A phenylalanine lies among small and oily side chains on a run of beta strands in pectinesterase, a flowering-plant enzyme that removes methyl groups from cell wall pectin. This patch is the target of a 66-residue minibinder, modelled with its fifth and sixth strands paired against the enzyme's backbone.

The target sequence is: YAFNTNEFHPIAAAVGQGFILQDICIQNTAGPEKHQAVALRVGADMSLINRCRIDAYQDTLYAHSLRQFYRDCYVTGTVDFIFGNAAVVFQKCQLVPRKPGKNQKNMVTAQGRTDPNQATGTSIQFCDIIASPDLEPVKSEYKTYLGRPWKEYSRTVVMESYLGDLIDPAGWSEWSGDFALKTLYYGEYMNNGPGAGTGKRVKWPGYHIITNPAEAMPFTVAELIQGGSWLSSTGVTFVQGLVE

The starting binder is: MSREVRVRFRVSPDGVSKEVIRKDIPATVTYDEDDETVTIRVRAGGSSVVVTQPRTPKSVFVTLRD

A model of the two together, with the target as the first chain:
């Protein structure tokens, strides 16, 4: 499977725990025609990536495993550019689809939860999802989706975020046929912007328009990654819960 | 109290230098370079980091906590 082979060539990688990276740009310069080109792979628990720019095309950020927090980051990519099976929260990030290769579609996420008992998922909160300068003039020629299910129990929530007009009205894309459509959990809660309307979204059993804050609460820093216990000593700003 | 290793790498056209800011645990801190890039490696306990960067002037800060 193409995602599994990306691990041997990341520009930056971490395993273990307590990884902190701040104030740098990590770039994989392989063009979109080169396909999988991981910039950053994180498999370390309690990882903090703060004020970093992470640039590539396909498979830019491999949030592989364990608990992670991304703050004030700028992440660019095309196909599945945030993927993996971490318990991960992005706050105050710009997640920026680029112009993909010929016949490609942009997928912001490809979450890899394989089992309903895994405490993992991708949470996007207080972020902007906006087209890059090279995509903006041609964004109508390429489809861009919030995500697609890499694995059977894929779990992604986009909440309290600005969604640009590049987001396809369906919102989410299948991986292959009806794979995972009944077992995934994809949620949207209190988003804004021209791409935030949910009236034409997919009609999958696993897709949820979240209106009850209690249903969004499990995807917060406090509950998904227990960040209060390990982020407070870093000096980095974070929001534990919901604010809208 | 969390134990950590924290290192700054300074990249310049003339070379690379490293400064160990804090080392509470045993750690291996190395780097390799070629004409275009610098690869920084930090290992401490069961944790490890590798970072490859172009040789443009910059500082890279890496922390591993126990």
């Amino acid at each position: 499977y193409a995602f599994n082979t990306n691990e041997f060539h990341p520009i930056a990688a971490a395993v273990g725990q307590g990884f902190i990276l701040q104030d740098i740009c990590i770039q994989n310069t392989a063009g979109p025609e080169k396909h999988q080109a991981v910039a950053l792979r994180v498999g370390a628990d309690m990882s903090l990536i703060n004020r970093c720019r992470i640039d590539a095309y396909q498979d830019t950020l491999y949030a592989h495993s364990l608990r992670q927090f991304y703050r004030d980051c700028y992440v660019t990519g095309t196909v599945d550019f945030i993927f993996g099976n971490a318990a991960v929260v992005f706050q105050k990030c710009q997640l920026v689809p680029r112009k993909p290769g010929k016949n490609q579609k942009n997928m912001v996420t490809a979450q890899g939860r394989t089992d309903p008992n895994q405490a993992t998922g991708t949470s996007i909160q207080f972020c902007d999802i906006i087209a890059s300068p090279d995509l903006e003039p041609v964004k109508s020629e390429y489809k861009t989706y919030l995500g697609r299910p890499w694995k059977e129990y894929s779990r992604t929530v986009v909440m309290e975020s600005y969604l640009g007009d590049l987001i396809d009205p369906a919102g989410w894309s299948e991986w292959s046929g009806d794979f995972a459509l009944k077992t995934l959990y994809y949620g949207e809660y209190m988003n804004n912007g021209p791409g935030a309307g949910t009236g034409k979204r997919v009609k999958w059993p696993g897709y949820h328009i979240i209106t009850n804050p209690a249903e969004a609460m499990p995807f917060t820093v406090a509950e998904l990654i227990q960040g209060g216990s390990w982020l407070s000593s870093t000096g980095v700003t974070f929001v534990q819960g919901l604010v809208e | 109290m969390s134990r950590e290793v924290r290192v700054r790498f300074r990249v310049s056209p003339d070379g690379v230098s490293k400064e160990v800011i804090r080392k509470d645990i045993p750690a291996t801190v190395t780097y390799d370079e070629d004409d275009e890039t610098v690869t920084i490696r930090v290992r401490a306990g069961g944790s490890s980091v590798v970072v490859t960067q172009p040789r443009t002037p910059k500082s890279v800060f890496v922390t591993l906590r126990d």

All structures and shifts in binding here are computer predictions, not laboratory observations. Each trial changes the template, meaning the best binder so far, and is compared with it.

What happens with alanine 44 to valine and serine 47 to arginine? Predicted binding is weaker. Ala44, on the fourth strand, has no steady target contact, but Ser47, on the fifth, rests against target Gly16 and hydrogen bonds to the backbone of Gln17. The variant cannot be placed reliably, and neither change can be blamed alone.

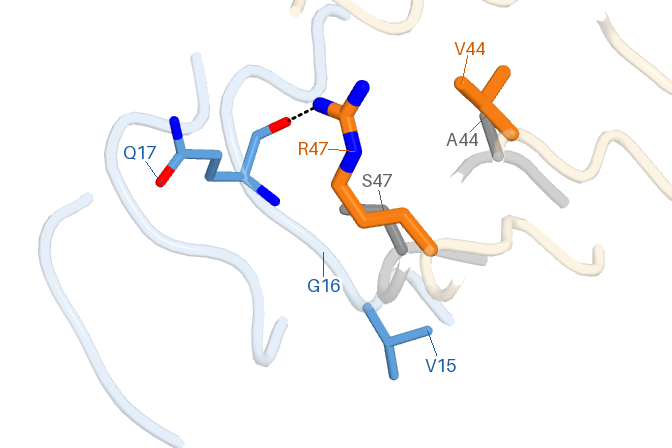
Serine 47 to arginine and alanine 44 to valine, with old side chains gray, new ones orange, and target Val15, Gly16 and Gln17 blue. The close-ups each come from a single predicted structure, whose polar contacts are dashed; the text goes by what most predictions agree on, which may be fewer bonds.

How about valine 50 to phenylalanine? This is a poorer predicted binder. Val50 pairs its backbone with target Ala13, a bond phenylalanine could also make in principle. With no dependable model of the new complex, the contacts leave the loss unexplained.

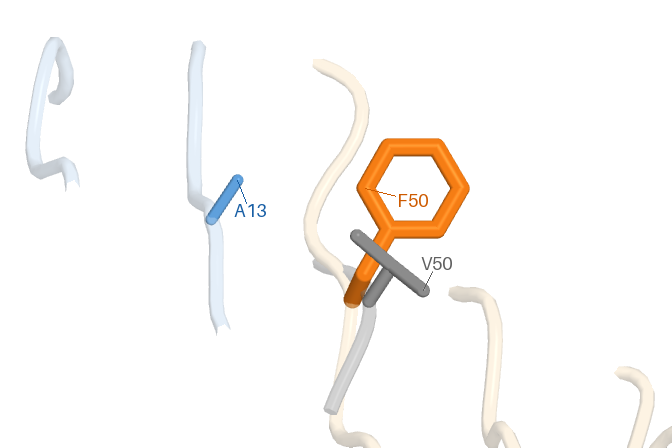
Valine 50 to phenylalanine beside target Ala13, overlaid on the template's pose.

What do serine 48 to threonine and glutamine 53 to lysine do? The design is predicted to bind more weakly, and its placement becomes uncertain. In the template's fifth strand, Ser48 pairs with the backbone of target Val15, while Gln53 lies against target Ile24 and hydrogen bonds to the backbone of Cys25. Lysine may be a poor substitute for that amide, though threonine could also contribute.

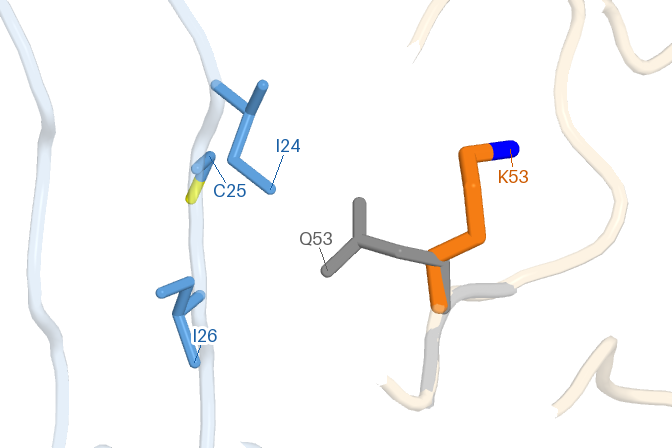
Glutamine 53 to lysine near target Ile24, Cys25 and Ile26, overlaid on the template's pose.

And glutamine 53 to methionine, on its own? Predicted binding weakens, with no trustworthy bound arrangement. Methionine is similar in length and oily enough for target Ile24, but it has no amide, which suggests that the hydrogen bond to target Cys25 matters.

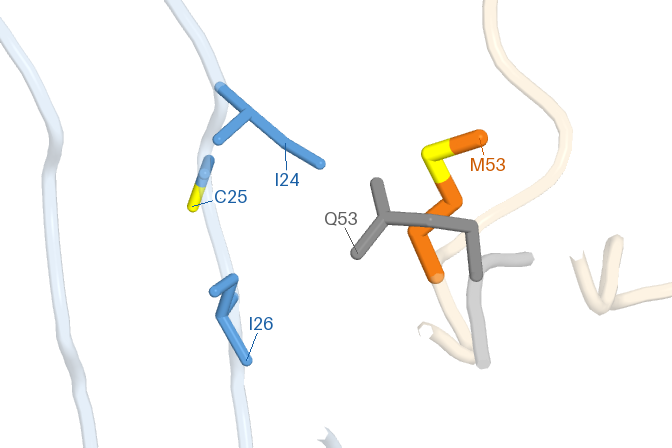
Glutamine 53 to methionine with target Ile24, Cys25 and Ile26.

What comes of arginine 65 to methionine, on the sixth strand? The result is a poorer predicted binder with no settled position. Arg65 pairs its backbone with target Gly18, leans on Gly18 and Ile20, and hydrogen bonds to Ser233 in a target helix. Methionine offers a long side chain without the charged, hydrogen-bonding tip, which is plausibly what it lacks here.

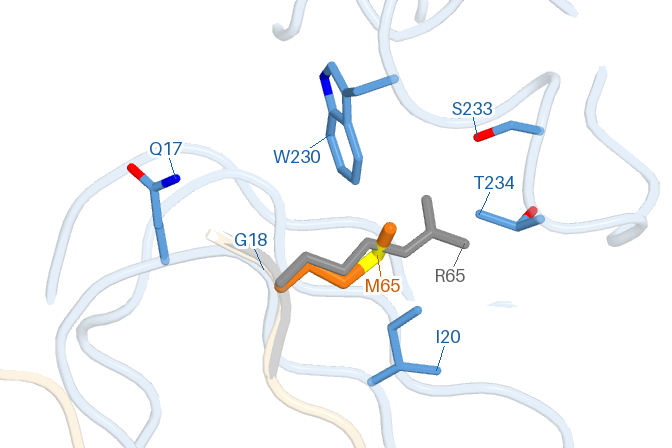
Arginine 65 to methionine near target Gly18, Ile20, Trp230 and Ser233, overlaid on the template's pose.

How do serine 47 to asparagine and valine 62 to leucine fare? Predicted binding is weaker, and the complex is uncertain. Val62, on the sixth strand, only grazes target Ile20, whereas Ser47 bonds to the backbone of target Gln17. Asparagine may be too long to reproduce that bond, but the two changes are not separated here.

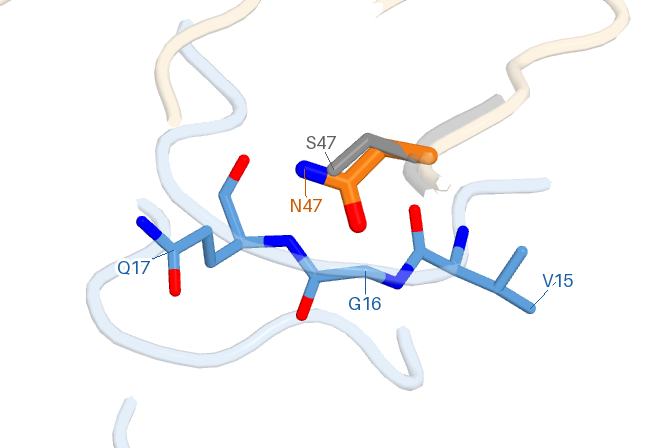
Serine 47 to asparagine by target Val15, Gly16 and Gln17, overlaid on the template's pose.

What about arginine 6 to valine with serine 47 to valine? This variant is predicted to bind more weakly and has no convincing fit. Arg6, on the first strand, makes no lasting target contact. Valine at binder position 47 has no hydroxyl to offer target Gln17, a possible cause, although an effect of Val6 on the binder's fold cannot be excluded.

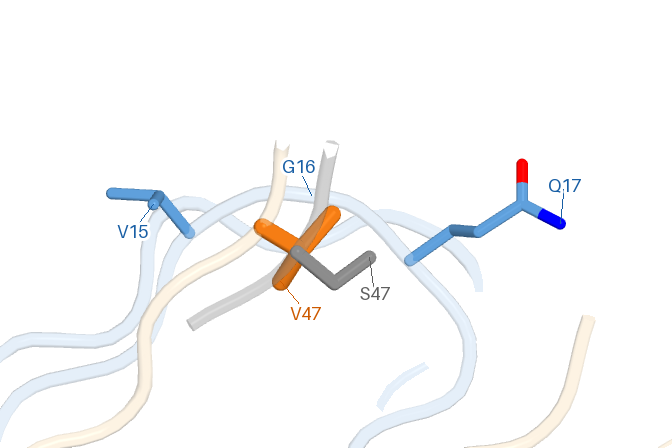
Serine 47 to valine by target Val15, Gly16 and Gln17, overlaid on the template's pose.

What follows from glycine 46 to aspartate? Predicted binding is far stronger, and this becomes the template. Both residues, in the loop before the fifth strand, merely brush target Val15 and Gly16, and binder Ser47 stops resting on Gly16. The contacts do not explain the gain. Aspartate might restrain a flexible loop or supply a useful charge.

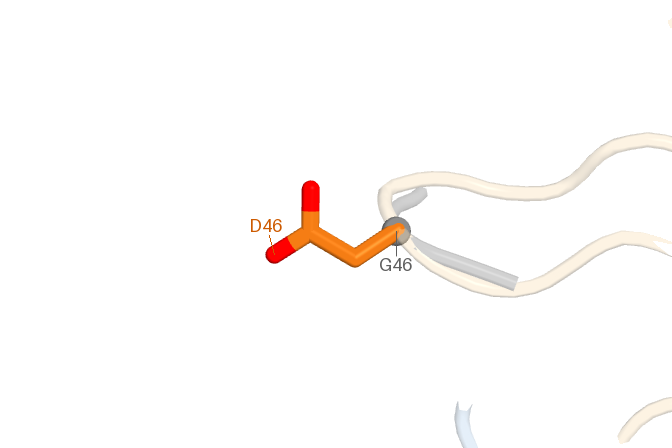
Glycine 46 to aspartate, with no target residue near enough to draw.

What do serine 47 to aspartate and valine 49 to glutamate bring? They make a much poorer predicted binder that cannot be docked with confidence. The template's Ser47 bonds to target Gln17, and its Val49 sits against target Phe19. Burying a carboxylate against an aromatic ring is generally costly, but either change could be responsible.

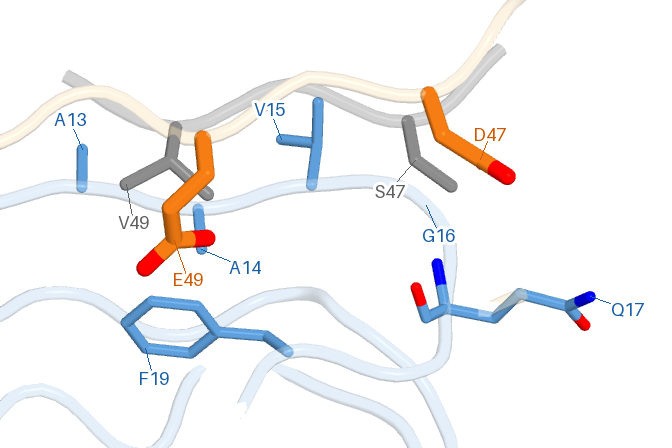
Valine 49 to glutamate and serine 47 to aspartate near target Ala14, Gln17 and Phe19, overlaid on the template's pose.

And serine 48 to glutamate with valine 50 to glutamate? The design is predicted to bind more tightly, so both carry forward. Their backbone bonds to target Val15 and Ala13, respectively, persist, and no new contact accounts for the gain. Side chains alternate sides along a strand, so these two probably point away from the oily contact of binder Val49, where charge is easier to accommodate.

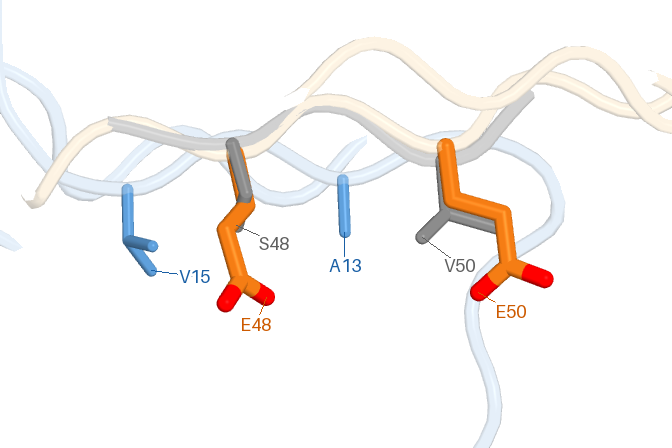
Serine 48 to glutamate and valine 50 to glutamate opposite target Val15 and Ala13.

How does valine 49 to threonine fare? Predicted binding is much weaker, with no reliable bound structure. Threonine has nearly the shape of valine but trades a methyl for a hydroxyl. The likely lesson is that the contact with target Phe19 needs a nonpolar surface as well as a suitable shape.

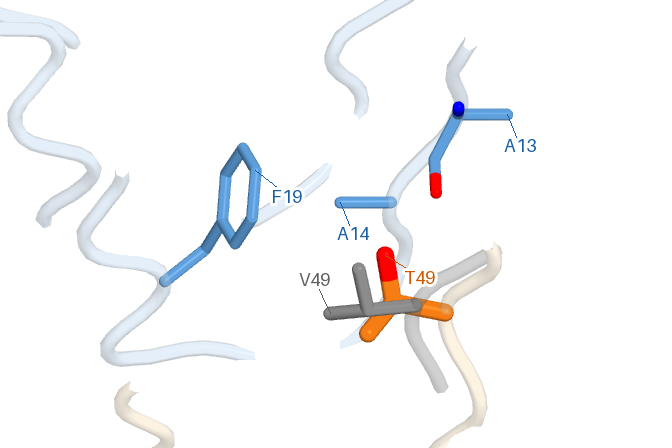
Valine 49 to threonine near target Ala13, Ala14 and Phe19, overlaid on the template's pose.

What about glutamate 48 to lysine with valine 62 to isoleucine? This is a better predicted binder and the new template. Lys48 keeps the backbone bond to target Val15 and now also lies against it, perhaps using its long hydrocarbon stem. Ile62, like valine before it, only skims target Ile20 and Leu21. The added contact is suggestive, but the credit belongs to the pair.

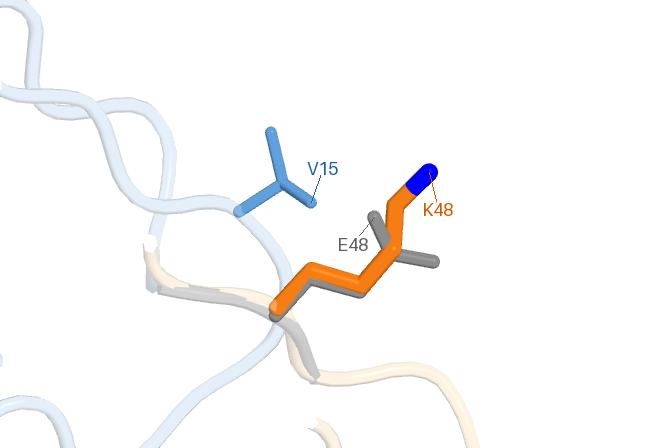
Glutamate 48 to lysine beside target Val15.

What does threonine 63 to valine do? The variant is predicted to bind far more weakly. Both versions of this sixth-strand residue pair with the backbone of target Ile20 and nestle against it, so the contacts give no explanation. The hydroxyl may suit a partly exposed position, even beside an oily partner.

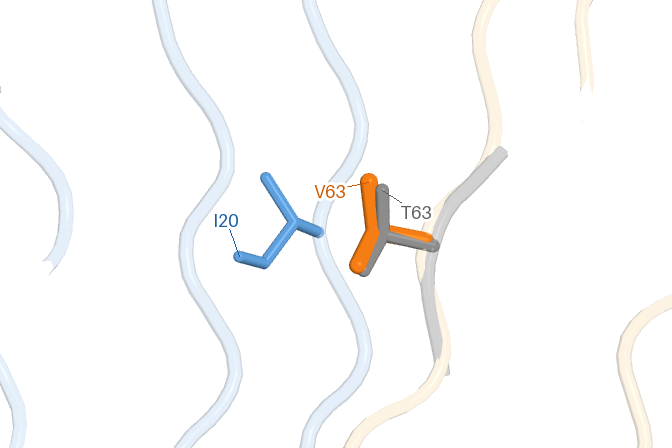
Threonine 63 to valine beside target Ile20.

How do valine 49 to phenylalanine and arginine 65 to histidine play out? Predicted binding is far weaker. Phe49 reaches beyond target Phe19 to Ala12, Ala13, Ala14 and Leu21, and binder Phe61 gains a backbone bond to target Gln22. His65 still touches target Gly18 but loses the backbone bond there, the contact with Ile20 and the bond to Ser233. Those losses may outweigh the gains, or the larger ring at position 49 may crowd the interface.

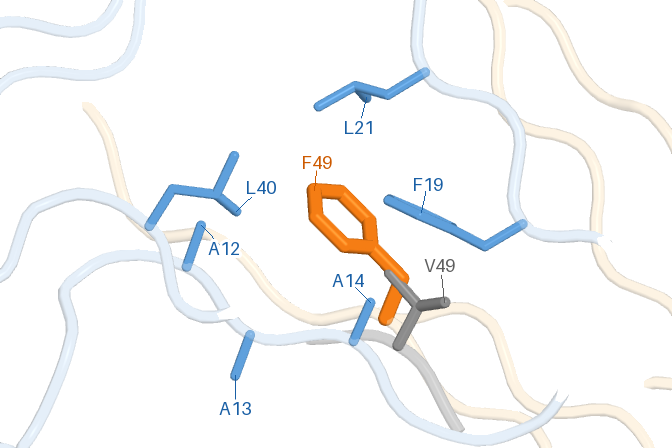
Valine 49 to phenylalanine among target Ala12, Ala13, Ala14, Phe19, Leu21 and Leu40.

What happens with serine 47 to alanine alone? It gives a much poorer predicted binder. The hydrogen bond to the backbone of target Gln17 disappears, leaving only glancing contact with Val15, Gly16 and Gln17. Since alanine simply removes the hydroxyl, a small hydrogen-bonding side chain appears important beside this target loop, consistent with every other replacement of Ser47.

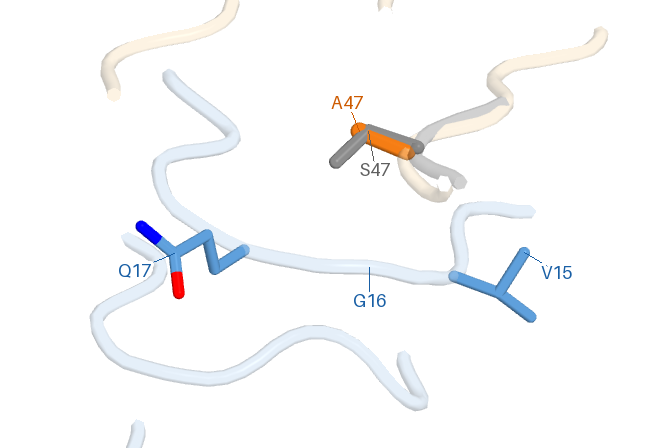
Serine 47 to alanine with target Val15, Gly16 and Gln17.

And phenylalanine 61 to tyrosine with isoleucine 62 to leucine? Predicted binding is about the same, and the template stays. Old and new residues alike make only light contact around target Ile20 and Leu21, which may be why these conservative changes are tolerated. Binder Val49 picks up a contact with target Ala14, without evident net benefit.

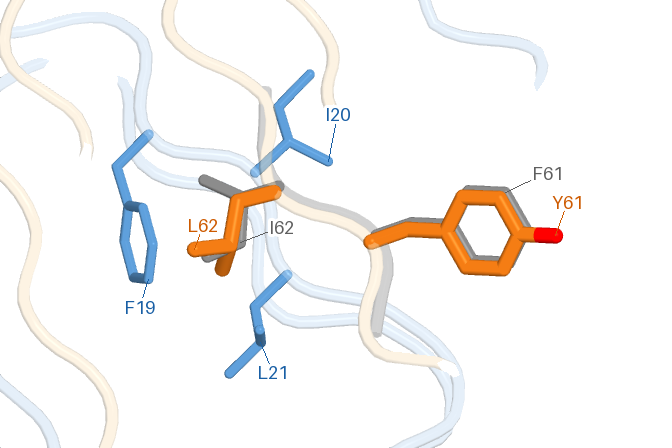
Phenylalanine 61 to tyrosine and isoleucine 62 to leucine near target Phe19, Ile20 and Leu21.

What comes of lysine 48 to arginine with glutamine 53 to lysine? The design is predicted to bind much more weakly. Arg48 preserves both the backbone bond and the packing at target Val15, whereas Lys53 loses the bond to target Cys25 and holds no steady contact. Position 53 is the likelier cause, in keeping with the methionine trial, though this pair does not isolate it.

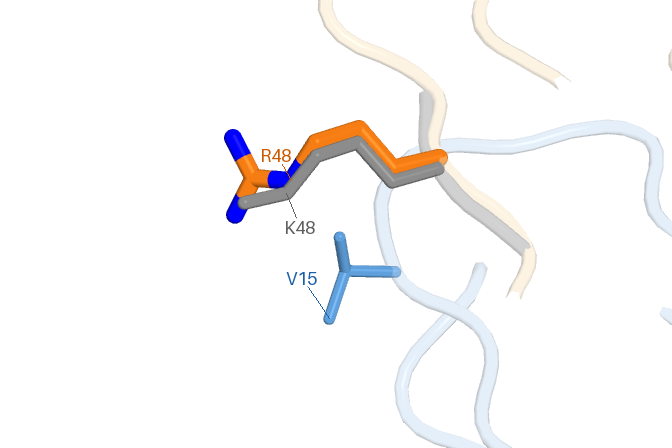
Lysine 48 to arginine beside target Val15.

How about glutamate 50 to phenylalanine? Predicted binding is stronger, and the change is kept. Phe50 retains the backbone bond to target Ala13 and spreads over Pro10, Ile11, Ala12 and Ala13, while binder Val49 gains contact with target Ala14. Covering this nonpolar stretch plausibly explains the gain. Phenylalanine here made the starting design a poorer predicted binder, so its value seems to depend on the surrounding sequence and on what it replaces.

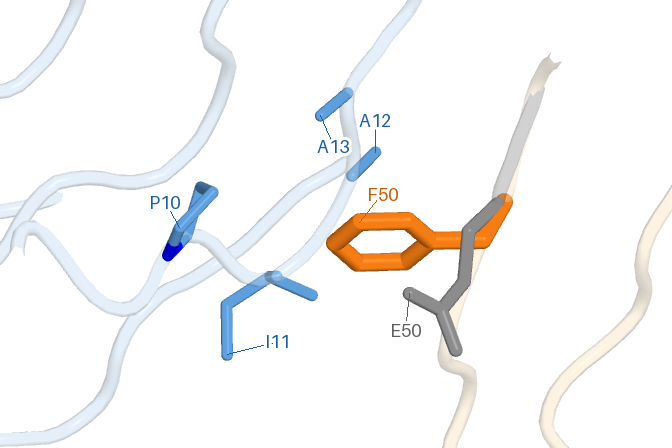
Glutamate 50 to phenylalanine with target Pro10, Ile11, Ala12 and Ala13.

That variant is the best overall. It differs from the start by glycine 46 to aspartate, serine 48 to lysine, valine 50 to phenylalanine and valine 62 to isoleucine, and it is predicted to bind far more tightly, with a confidently modelled interface.

Its sequence is: MSREVRVRFRVSPDGVSKEVIRKDIPATVTYDEDDETVTIRVRAGDSKVFVTQPRTPKSVFITLRD

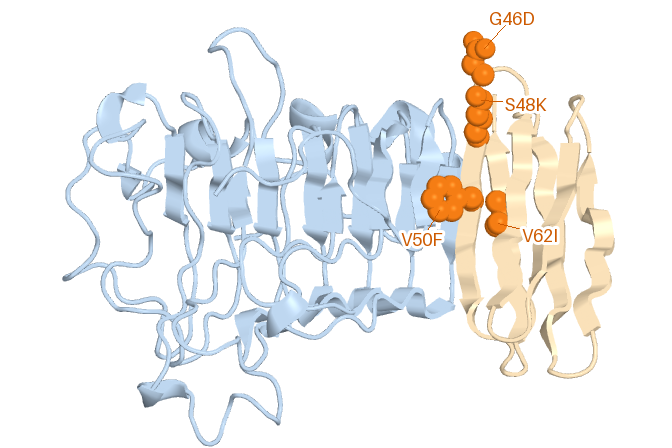
The whole final complex, with the target pale blue, the binder pale orange and side chains that differ from the start as orange spheres.

For this target, the predictions favor two binder strands held by backbone hydrogen bonds: positions 48, 50 and 52 pair with target Val15, Ala13 and Ile11, and positions 63 and 65 with target Ile20 and Gly18. On that frame they favor a compact, nonpolar valine at 49 against target Phe19 and aspartate in the loop at 46. With Asp46, Lys48 and Ile62 present, they also favor an aromatic ring at 50. Binder Val51, Val60 and Leu64 add nonpolar contacts that these trials do not test, while positions 61 and 62 tolerate similar side chains.

The favored polar residues are serine at 47 for the backbone of target Gln17, glutamine at 53 for that of target Cys25, threonine at 63 beside target Ile20, and arginine at 65 reaching target Ser233. The predictions argue against replacing these four with oily side chains, against polarity at 49, and, less certainly, against extra bulk there.